Engineer: The target is phosphoribosylglycinamide formyltransferase from the Terrabacteria group: MTPEETAVLDRLRAVCLALPEVEERESHGEPTWFIRGKRTLAMFSSHHHGKRLGFWCPAPEGVQELRMEQDPDVFYRPPYVGVHGWLGVNLDAGPDWEDVEEIVRDAYLKVAPKTLAARLA

The starting nanobody is: EVQLVESGGGLVKPGGSLRLSCAASGFTISKYAVAWFRQAPGKEREFVSAISWSGRRYYADSVKGRFTISRDNAKNSLYLQMNSLRAEDTAVYYCAALSKRTTSLGFAYWGQGTLVTVSS

Predicted structure:
């Protein structure tokens, strides 16, 4: 990974690990974050697959198509999991990390058990 | 103050029709993507239909061909025409509005819900 890719990964890692009971492990060759070791919060996407630097995450129901229409340069349908409503987030252009924190928080609230989700409220 | 208020729910026999309304106040509905969701007892809330910022309409597979979403900007209102109703359509129906801002993925405003019961 380039220094720029490593910096993005490190910052995303910090965002994900700040949330309750989030753990990191490798999945499909990429750093991936799980809630209680089971529910996938986010998967890192590197240029290694010839695509955009960023991450894939679950999205609230109905959101994938709306956000892709709104900002197709940032939001895209990722391969494999896109059929399940996941959203790809492009971070290549130096992201606004406050936006990224909110996106990751929304993904967390989508998939986390109710007791964990309540702790964020 | 922002409010979304649903109405038009009730009891209907299978095969029947209902029209749901959602009146928005405190914001301009045409500036938002707007949607209907439903939640059956003991189940997670699920997406039903939406109108995007550009006016494009989206439907869950389970309601395609039976439900029609529409919007009246002059009345600041959203509608759901539900035809060929089935028992599985029984749920509390919520309207919701999604901000164009990219700082949040989720719907910002939600109504209180209106109950639809489909029973023979």
């Amino acid at each position: 990974m380039t220094p720029e890719e490593t910096a993005v990964l490190d910052r995303l890692r910090a965002v994900c690990l700040a949330l309750p009971e989030v753990e990191e492990r490798e999945s499909h060759g990429e750093p991936t974050w799980f809630i209680r070791g089971k529910r996938t919060l986010a998967m890192f996407s590197s240029h290694h697959h010839g695509k955009r630097l960023g991450f894939w995450c679950p999205a609230p129901e109905g959101v994938q198509e709306l956000r892709m229409e709104q900002d197709p340069d940032v939001f895209y349908r990722p391969p494999y999991v896109g059929v399940h409503g996941w959203l790809g987030v492009n971070l290549d252009a130096g992201p606004d990390w406050e936006d990224v924190e909110e996106i990751v928080r929304d993904a967390y609230l989508k998939v986390a058990p109710k007791t964990l989700a309540a702790r964020l409220a | 103050e922002v409010q979304l208020v649903e109405s038009g729910g009730g009891l209907v026999k299978p095969g029947g029709s209902l029209r749901l309304s959602c009146a928005a106040s405190g914001f301009t509905i045409s500036k938002y993507a707007v949607a209907w969701f439903r939640q059956a007892p003991g189940k997670e809330r699920e997406f039903v239909s939406a109108i995007s910022w550009s006016g494009r309409r989206y439907y869950a597979d389970s309601v395609k061909g039976r439900f029609t979403i529409s919007r009246d900007n002059a009345k600041n209102s959203l509608y759901l025409q539900m035809n060929s109703l089935r028992a599985e359509d029984t749920a509390v129906y919520y309207c919701a509005a999604l901000s164009k801002r990219t700082t949040s993925l989720g719907f910002a405003y939600w109504g209180q819900g209106t109950l639809v019961t489909v029973s023979s």

Analyst: Every structure and every effect on binding discussed here is computed, not measured.

Engineer: Numbering sequentially along each chain, what does W53S+T103K do in the first trial?

Analyst: The binder's Trp53, in CDR2, rests against target Leu66 and Gln70, while its Thr103, in CDR3, grazes target Asp99 and Glu102. The ranking is essentially unchanged, so the start remains the reference. Both new residues only brush the target. Bonds gained and lost elsewhere may offset one another.

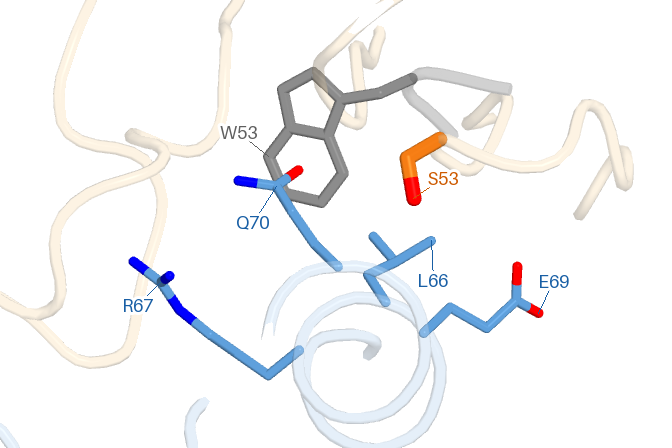
W53S beside target Leu66, Arg67, Glu69 and Gln70, with the old side chain gray, the new one orange and target residues blue. Only one of the repeated predictions is pictured each time, with dashes for its possible hydrogen bonds; only those that persist from model to model count as bonds in the text.

Engineer: What about L105M in CDR3?

Analyst: Binder Leu105 sits among target Pro60, Phe75, Leu87, Ile103 and Asp106, with a backbone hydrogen bond to Asp106. The variant ranks far lower and is dropped. It has no reliable predicted pose, so I can only infer that flexible methionine fills this largely hydrophobic pocket less well than leucine.

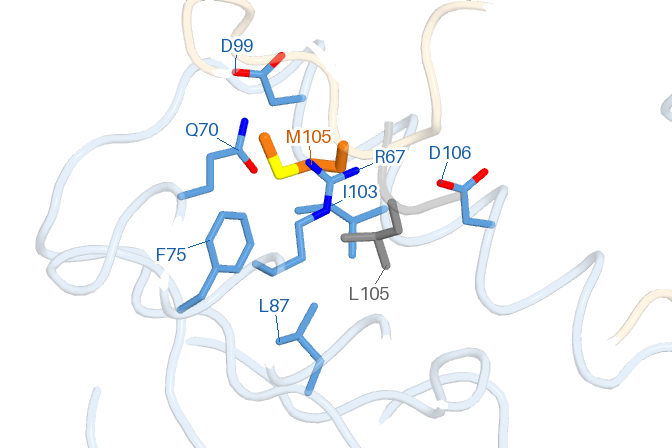
L105M among target Phe75, Leu87, Ile103 and Asp106.

Engineer: How does Y58L+L98V fare?

Analyst: In CDR2, Tyr58 lies against target Glu65 and Leu66 and hydrogen-bonds to Glu69. In CDR3, Leu98 contacts target Leu66 and Arg67. The pair underperforms badly in silico, and the reference stands. The variant cannot be placed with confidence. Losing the tyrosine's bond or shortening residue 98 could be responsible, but this trial cannot separate them.

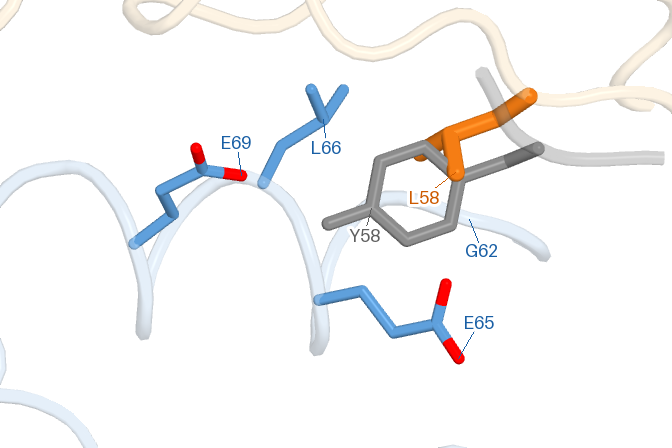
Y58L near target Gly62, Glu65, Leu66 and Glu69.

Engineer: And W53T+T103D?

Analyst: These again replace the tryptophan on target Leu66 and Gln70 and the threonine near target Asp99 and Glu102. The predicted effect is strongly negative, so neither is kept. No dependable pose emerges. Aspartate may be repelled by those two acidic residues, which would fit the tolerance of lysine, although W53T could also contribute.

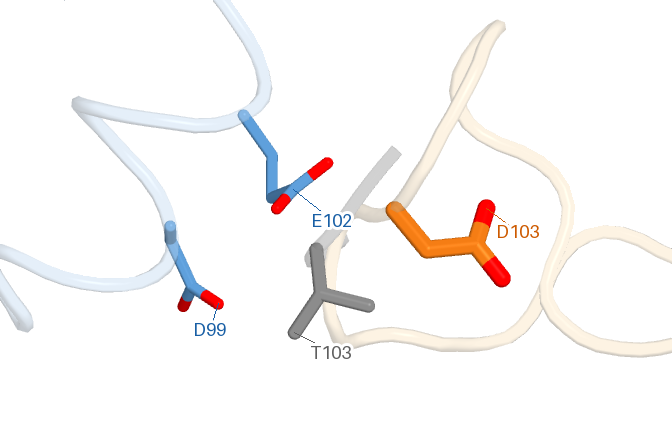
T103D beside target Asp99 and Glu102.

Engineer: What happens with Y58P alone?

Analyst: It removes the tyrosine that touches target Glu65 and Leu66 and bonds to Glu69. The design ranks much lower and is set aside. There is no trustworthy pose to inspect, but proline lacks a backbone NH and may distort the strand, besides offering less packing surface.

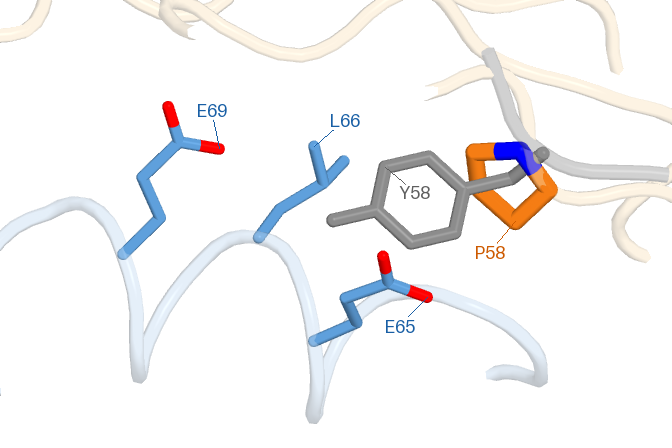
Y58P with target Glu65, Leu66 and Glu69.

Engineer: What does K100P do in CDR3?

Analyst: Binder Lys100 leans on target Gln70 and shares a backbone hydrogen bond with it. The modelled interface improves, and this becomes the reference. Pro100 keeps the bond. Binder Arg101 gains a salt bridge and Thr103 a hydrogen bond, both to target Glu102, while binder Thr102 meets target Gln70. Proline probably restrains the loop in a shape that presents these neighbours well.

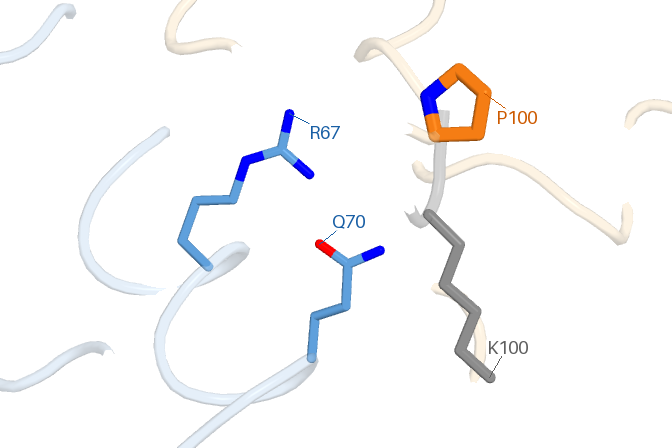
K100P next to target Arg67 and Gln70.

Engineer: With Pro100 in place, what about G106L?

Analyst: In this reference, Gly106 of CDR3 has no consistent contact with the target. The replacement ranks far higher and is carried forward. Leu106 reaches target Pro60, Asp106 and Leu109, and binder Trp53 adds contact with target Arg67. The likely benefit is covering nonpolar surface that glycine leaves exposed.

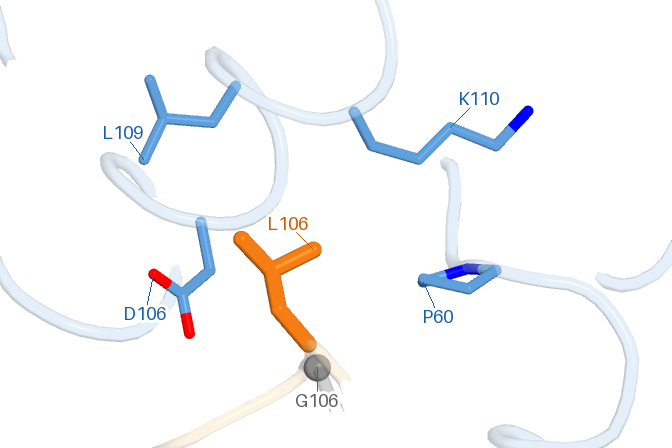
G106L with target Pro60, Asp106, Leu109 and Lys110.

Engineer: How about the neighbouring replacement, F107I?

Analyst: Binder Phe107 rests on target Val63. The modelled interface deteriorates sharply, so phenylalanine stays. The variant has no convincing pose, and that small contact hardly explains so large a loss. The ring may also support the conformation of CDR3.

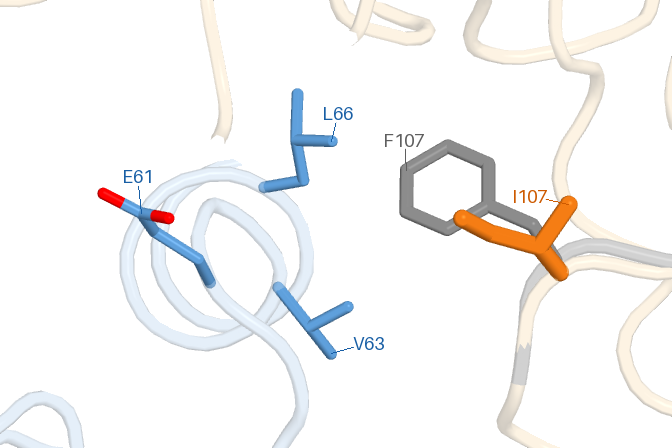
F107I laid onto the earlier design's pose, with target Glu61, Val63 and Leu66.

Engineer: What comes of Y58L+T103Y?

Analyst: Binder Tyr58 still contacts target Glu65, Leu66 and Glu69. Binder Thr103 now lies against target Asp99, Glu102 and Ile103, hydrogen-bonding to Glu102. The pair outperforms the reference in silico and takes its place.

Tyr103 spreads across target Gln70, Asp71, Val74, Phe75, Pro95, Asp99 and Ile103, and hydrogen-bonds to Asp71. Binder Leu58 keeps the packing but loses the bond to target Glu69. Backbone bonds form from binder Trp53 and Ser54 to target Glu69 and from binder Thr102 to target Arg67, while binder Arg101 gives up its bonds. The broad aromatic contact plausibly drives the gain, though neither replacement is isolated. Leu58 being acceptable here casts suspicion on L98V earlier, albeit in a different background.

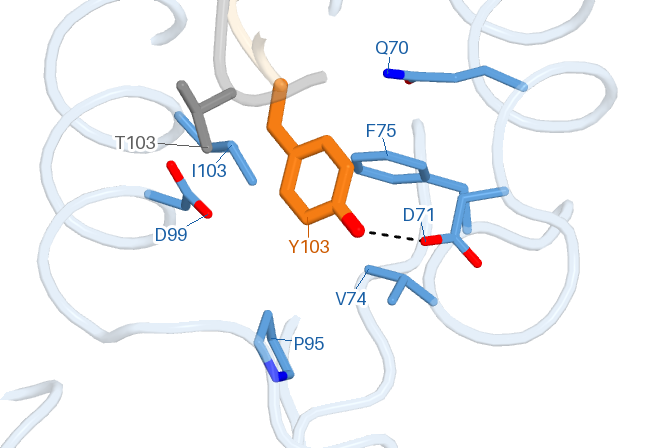
T103Y among target Gln70, Asp71, Val74, Phe75, Pro95, Asp99 and Ile103.

Engineer: Where does S54K+T102Q land?

Analyst: Ser54, in CDR2, has both side-chain and backbone hydrogen bonds to target Glu69, and binder Thr102 has backbone bonds to target Arg67 and Gln70. The variant ranks far lower and is discarded. Lys54 touches Glu69 without bonding, despite the opposite charge, and Gln102 keeps only the Arg67 bond. Binder Trp53 and Ser104 lose hydrogen bonds too. Either longer side chain may upset a closely fitted polar network.

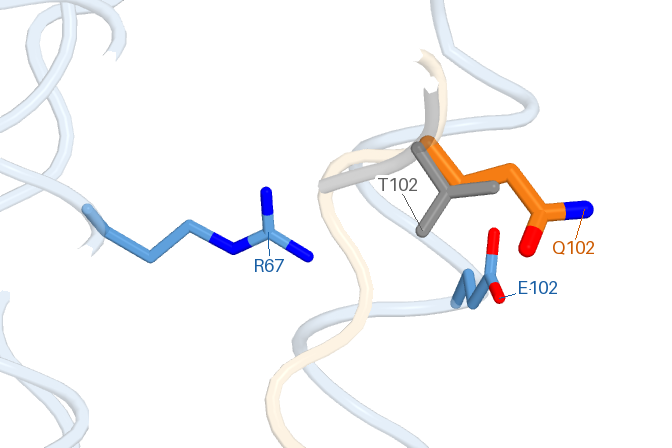
T102Q beside target Arg67 and Glu102.

Engineer: And L58I+Y103L?

Analyst: Binder Leu58 touches target Glu65 and Leu66, while binder Tyr103 covers the patch around target Phe75 and bonds to Asp71. The predicted effect is negative, leaving the reference unchanged. Ile58 keeps the same partners. Leu103 retains much of the patch but loses target Gln70, Pro95 and the Asp71 bond, and backbone bonds to target Glu69 and Gln70 disappear elsewhere. The missing ring and hydroxyl are a plausible cause, though Ile58 may share responsibility.

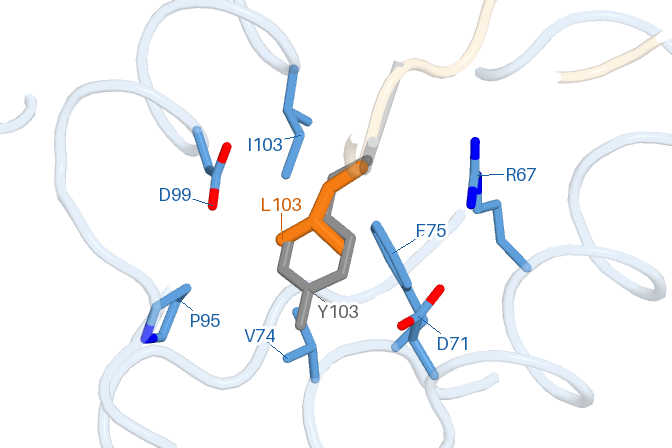
Y103L with target Asp71, Val74, Phe75, Asp99 and Ile103.

Engineer: What is the effect of L105Y?

Analyst: Binder Leu105 now nestles among target Ala59, Val63, Ile103, Asp106 and Ala107. Tyrosine underperforms by a wide margin in silico and is not adopted. It keeps those contacts, adds target Pro60 and Leu87, and hydrogen-bonds to the backbone of target Pro58, while binder Ser104 loses its backbone bond to target Glu102. The contacts alone do not explain the drop. Perhaps the ring crowds the pocket.

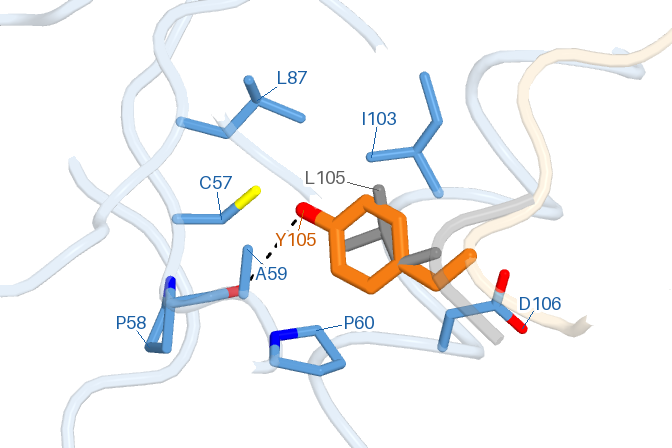
L105Y among target Pro58, Ala59, Pro60, Leu87, Ile103 and Asp106.

Engineer: How does L58I+S99G compare?

Analyst: Binder Leu58 lies on target Glu65 and Leu66, and Ser99 in CDR3 has a backbone bond to target Arg67. The modelled interface deteriorates greatly, so the reference holds. Ile58 again keeps its partners, but Gly99 only skims Arg67. Binder Leu98 leaves target Leu66, and backbone bonds to target Glu69 and Gln70 vanish. Glycine may loosen the loop, yet both Ile58 variants lose those latter bonds, so isoleucine may matter too.

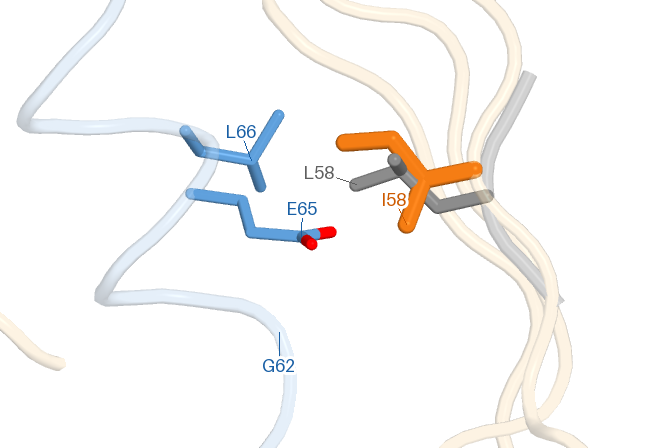
L58I near target Gly62, Glu65 and Leu66.

Engineer: What about L105I?

Analyst: The binder's leucine occupies the pocket between target Ala59, Val63 and Ile103, its backbone bonded to Asp106. Its isomer ranks lower, and leucine is retained. Ile105 preserves that bond and gains target Pro60 but loses target Ile103. Together with methionine and tyrosine, this suggests that the pocket selects for shape as well as hydrophobicity.

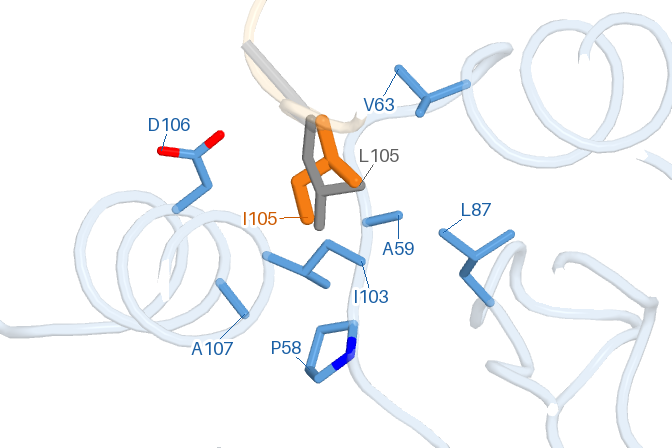
L105I with target Ala59, Val63, Ile103, Asp106 and Ala107.

Engineer: What does R56T do?

Analyst: Arg56, in CDR2, forms a salt bridge with target Glu69. The predicted effect is roughly neutral, and the reference keeps arginine. Thr56 makes only glancing contact with Glu69. The bridge may add little because binder Ser52, Trp53 and Ser54 already bond to that residue.

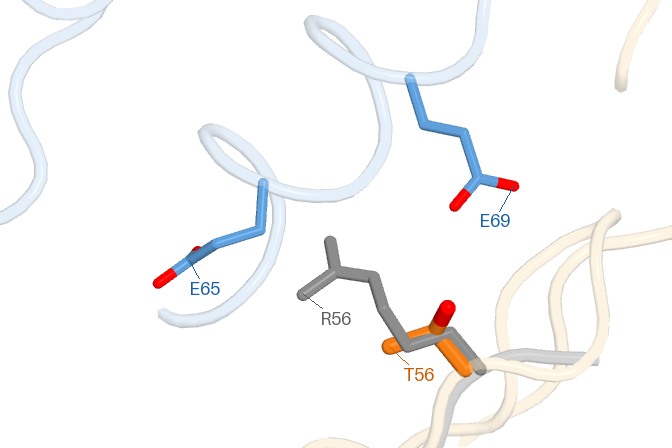
R56T beside target Glu65 and Glu69.

Engineer: And Y103A?

Analyst: Binder Tyr103 spans the patch around target Val74, Phe75 and Pro95 and bonds to Asp71. Alanine underperforms in silico and is not kept. It touches only target Asp99 and Glu102, and binder Trp53 and Thr102 lose backbone bonds. Binder Arg101 gains salt bridges to both acids and a backbone bond to target Arg67, apparently without making up the difference. This single replacement supports a contribution from the tyrosine itself.

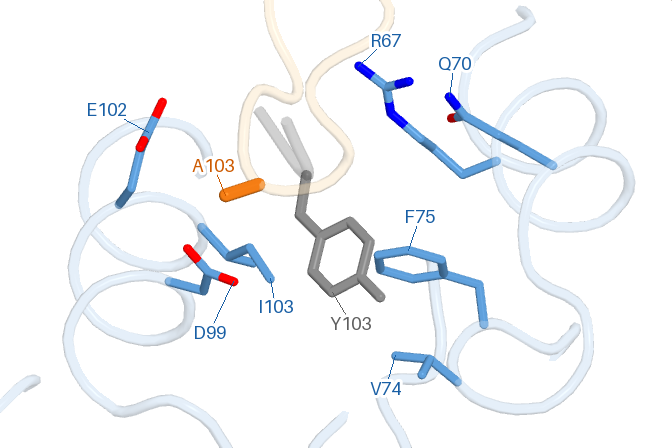
Y103A with target Val74, Phe75, Asp99, Glu102 and Ile103.

Engineer: Which design ranks highest overall?

Analyst: The one carrying Y58L+K100P+T103Y+G106L. It ranks far higher than the start and has a confidently predicted interface. Its sequence is: EVQLVESGGGLVKPGGSLRLSCAASGFTISKYAVAWFRQAPGKEREFVSAISWSGRRLYADSVKGRFTISRDNAKNSLYLQMNSLRAEDTAVYYCAALSPRTYSLLFAYWGQGTLVTVSS

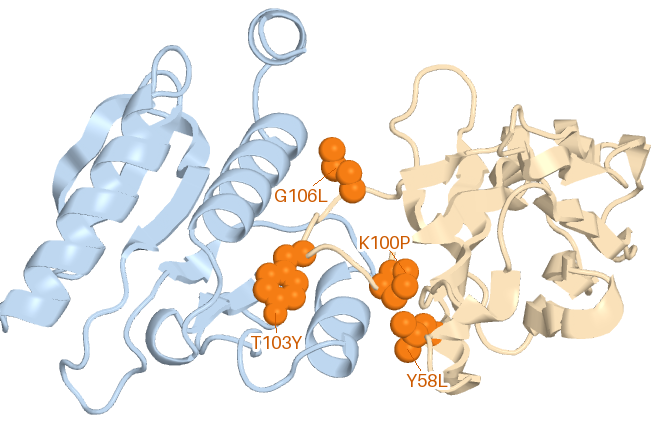
The whole final complex, with the target pale blue, the binder pale orange and side chains that differ from the start as orange spheres.

Engineer: So what does this target want from a binder?

Analyst: The predictions favor a well-shaped CDR3 carrying most of the interface. That means proline at 100, probably to restrain the loop, and tyrosine at 103 to cover target Val74 and Phe75 and bond to Asp71. Leucine is preferred at 105, in the pocket by target Val63 and Ile103, and over glycine at 106. Binder Phe107 is best retained, as are Leu98, Ser99, Thr102 and Ser104 around target Arg67, although none of those four is varied alone.

In CDR2, the favored design has serines at 52 and 54 bonding to target Glu69, and leucine at 58 against target Glu65 and Leu66, where tyrosine also fits. The salt bridge from binder Arg56 appears dispensable.

The predictions disfavor proline at binder position 58, alanine at 103, isoleucine at 107, and methionine, isoleucine or tyrosine at 105. Paired replacements argue less firmly against aspartate or leucine at 103, isoleucine at 58, valine at 98, glycine at 99, and longer side chains at 54 and 102. Extra contacts seem to help predicted binding only when the side chain fits its site.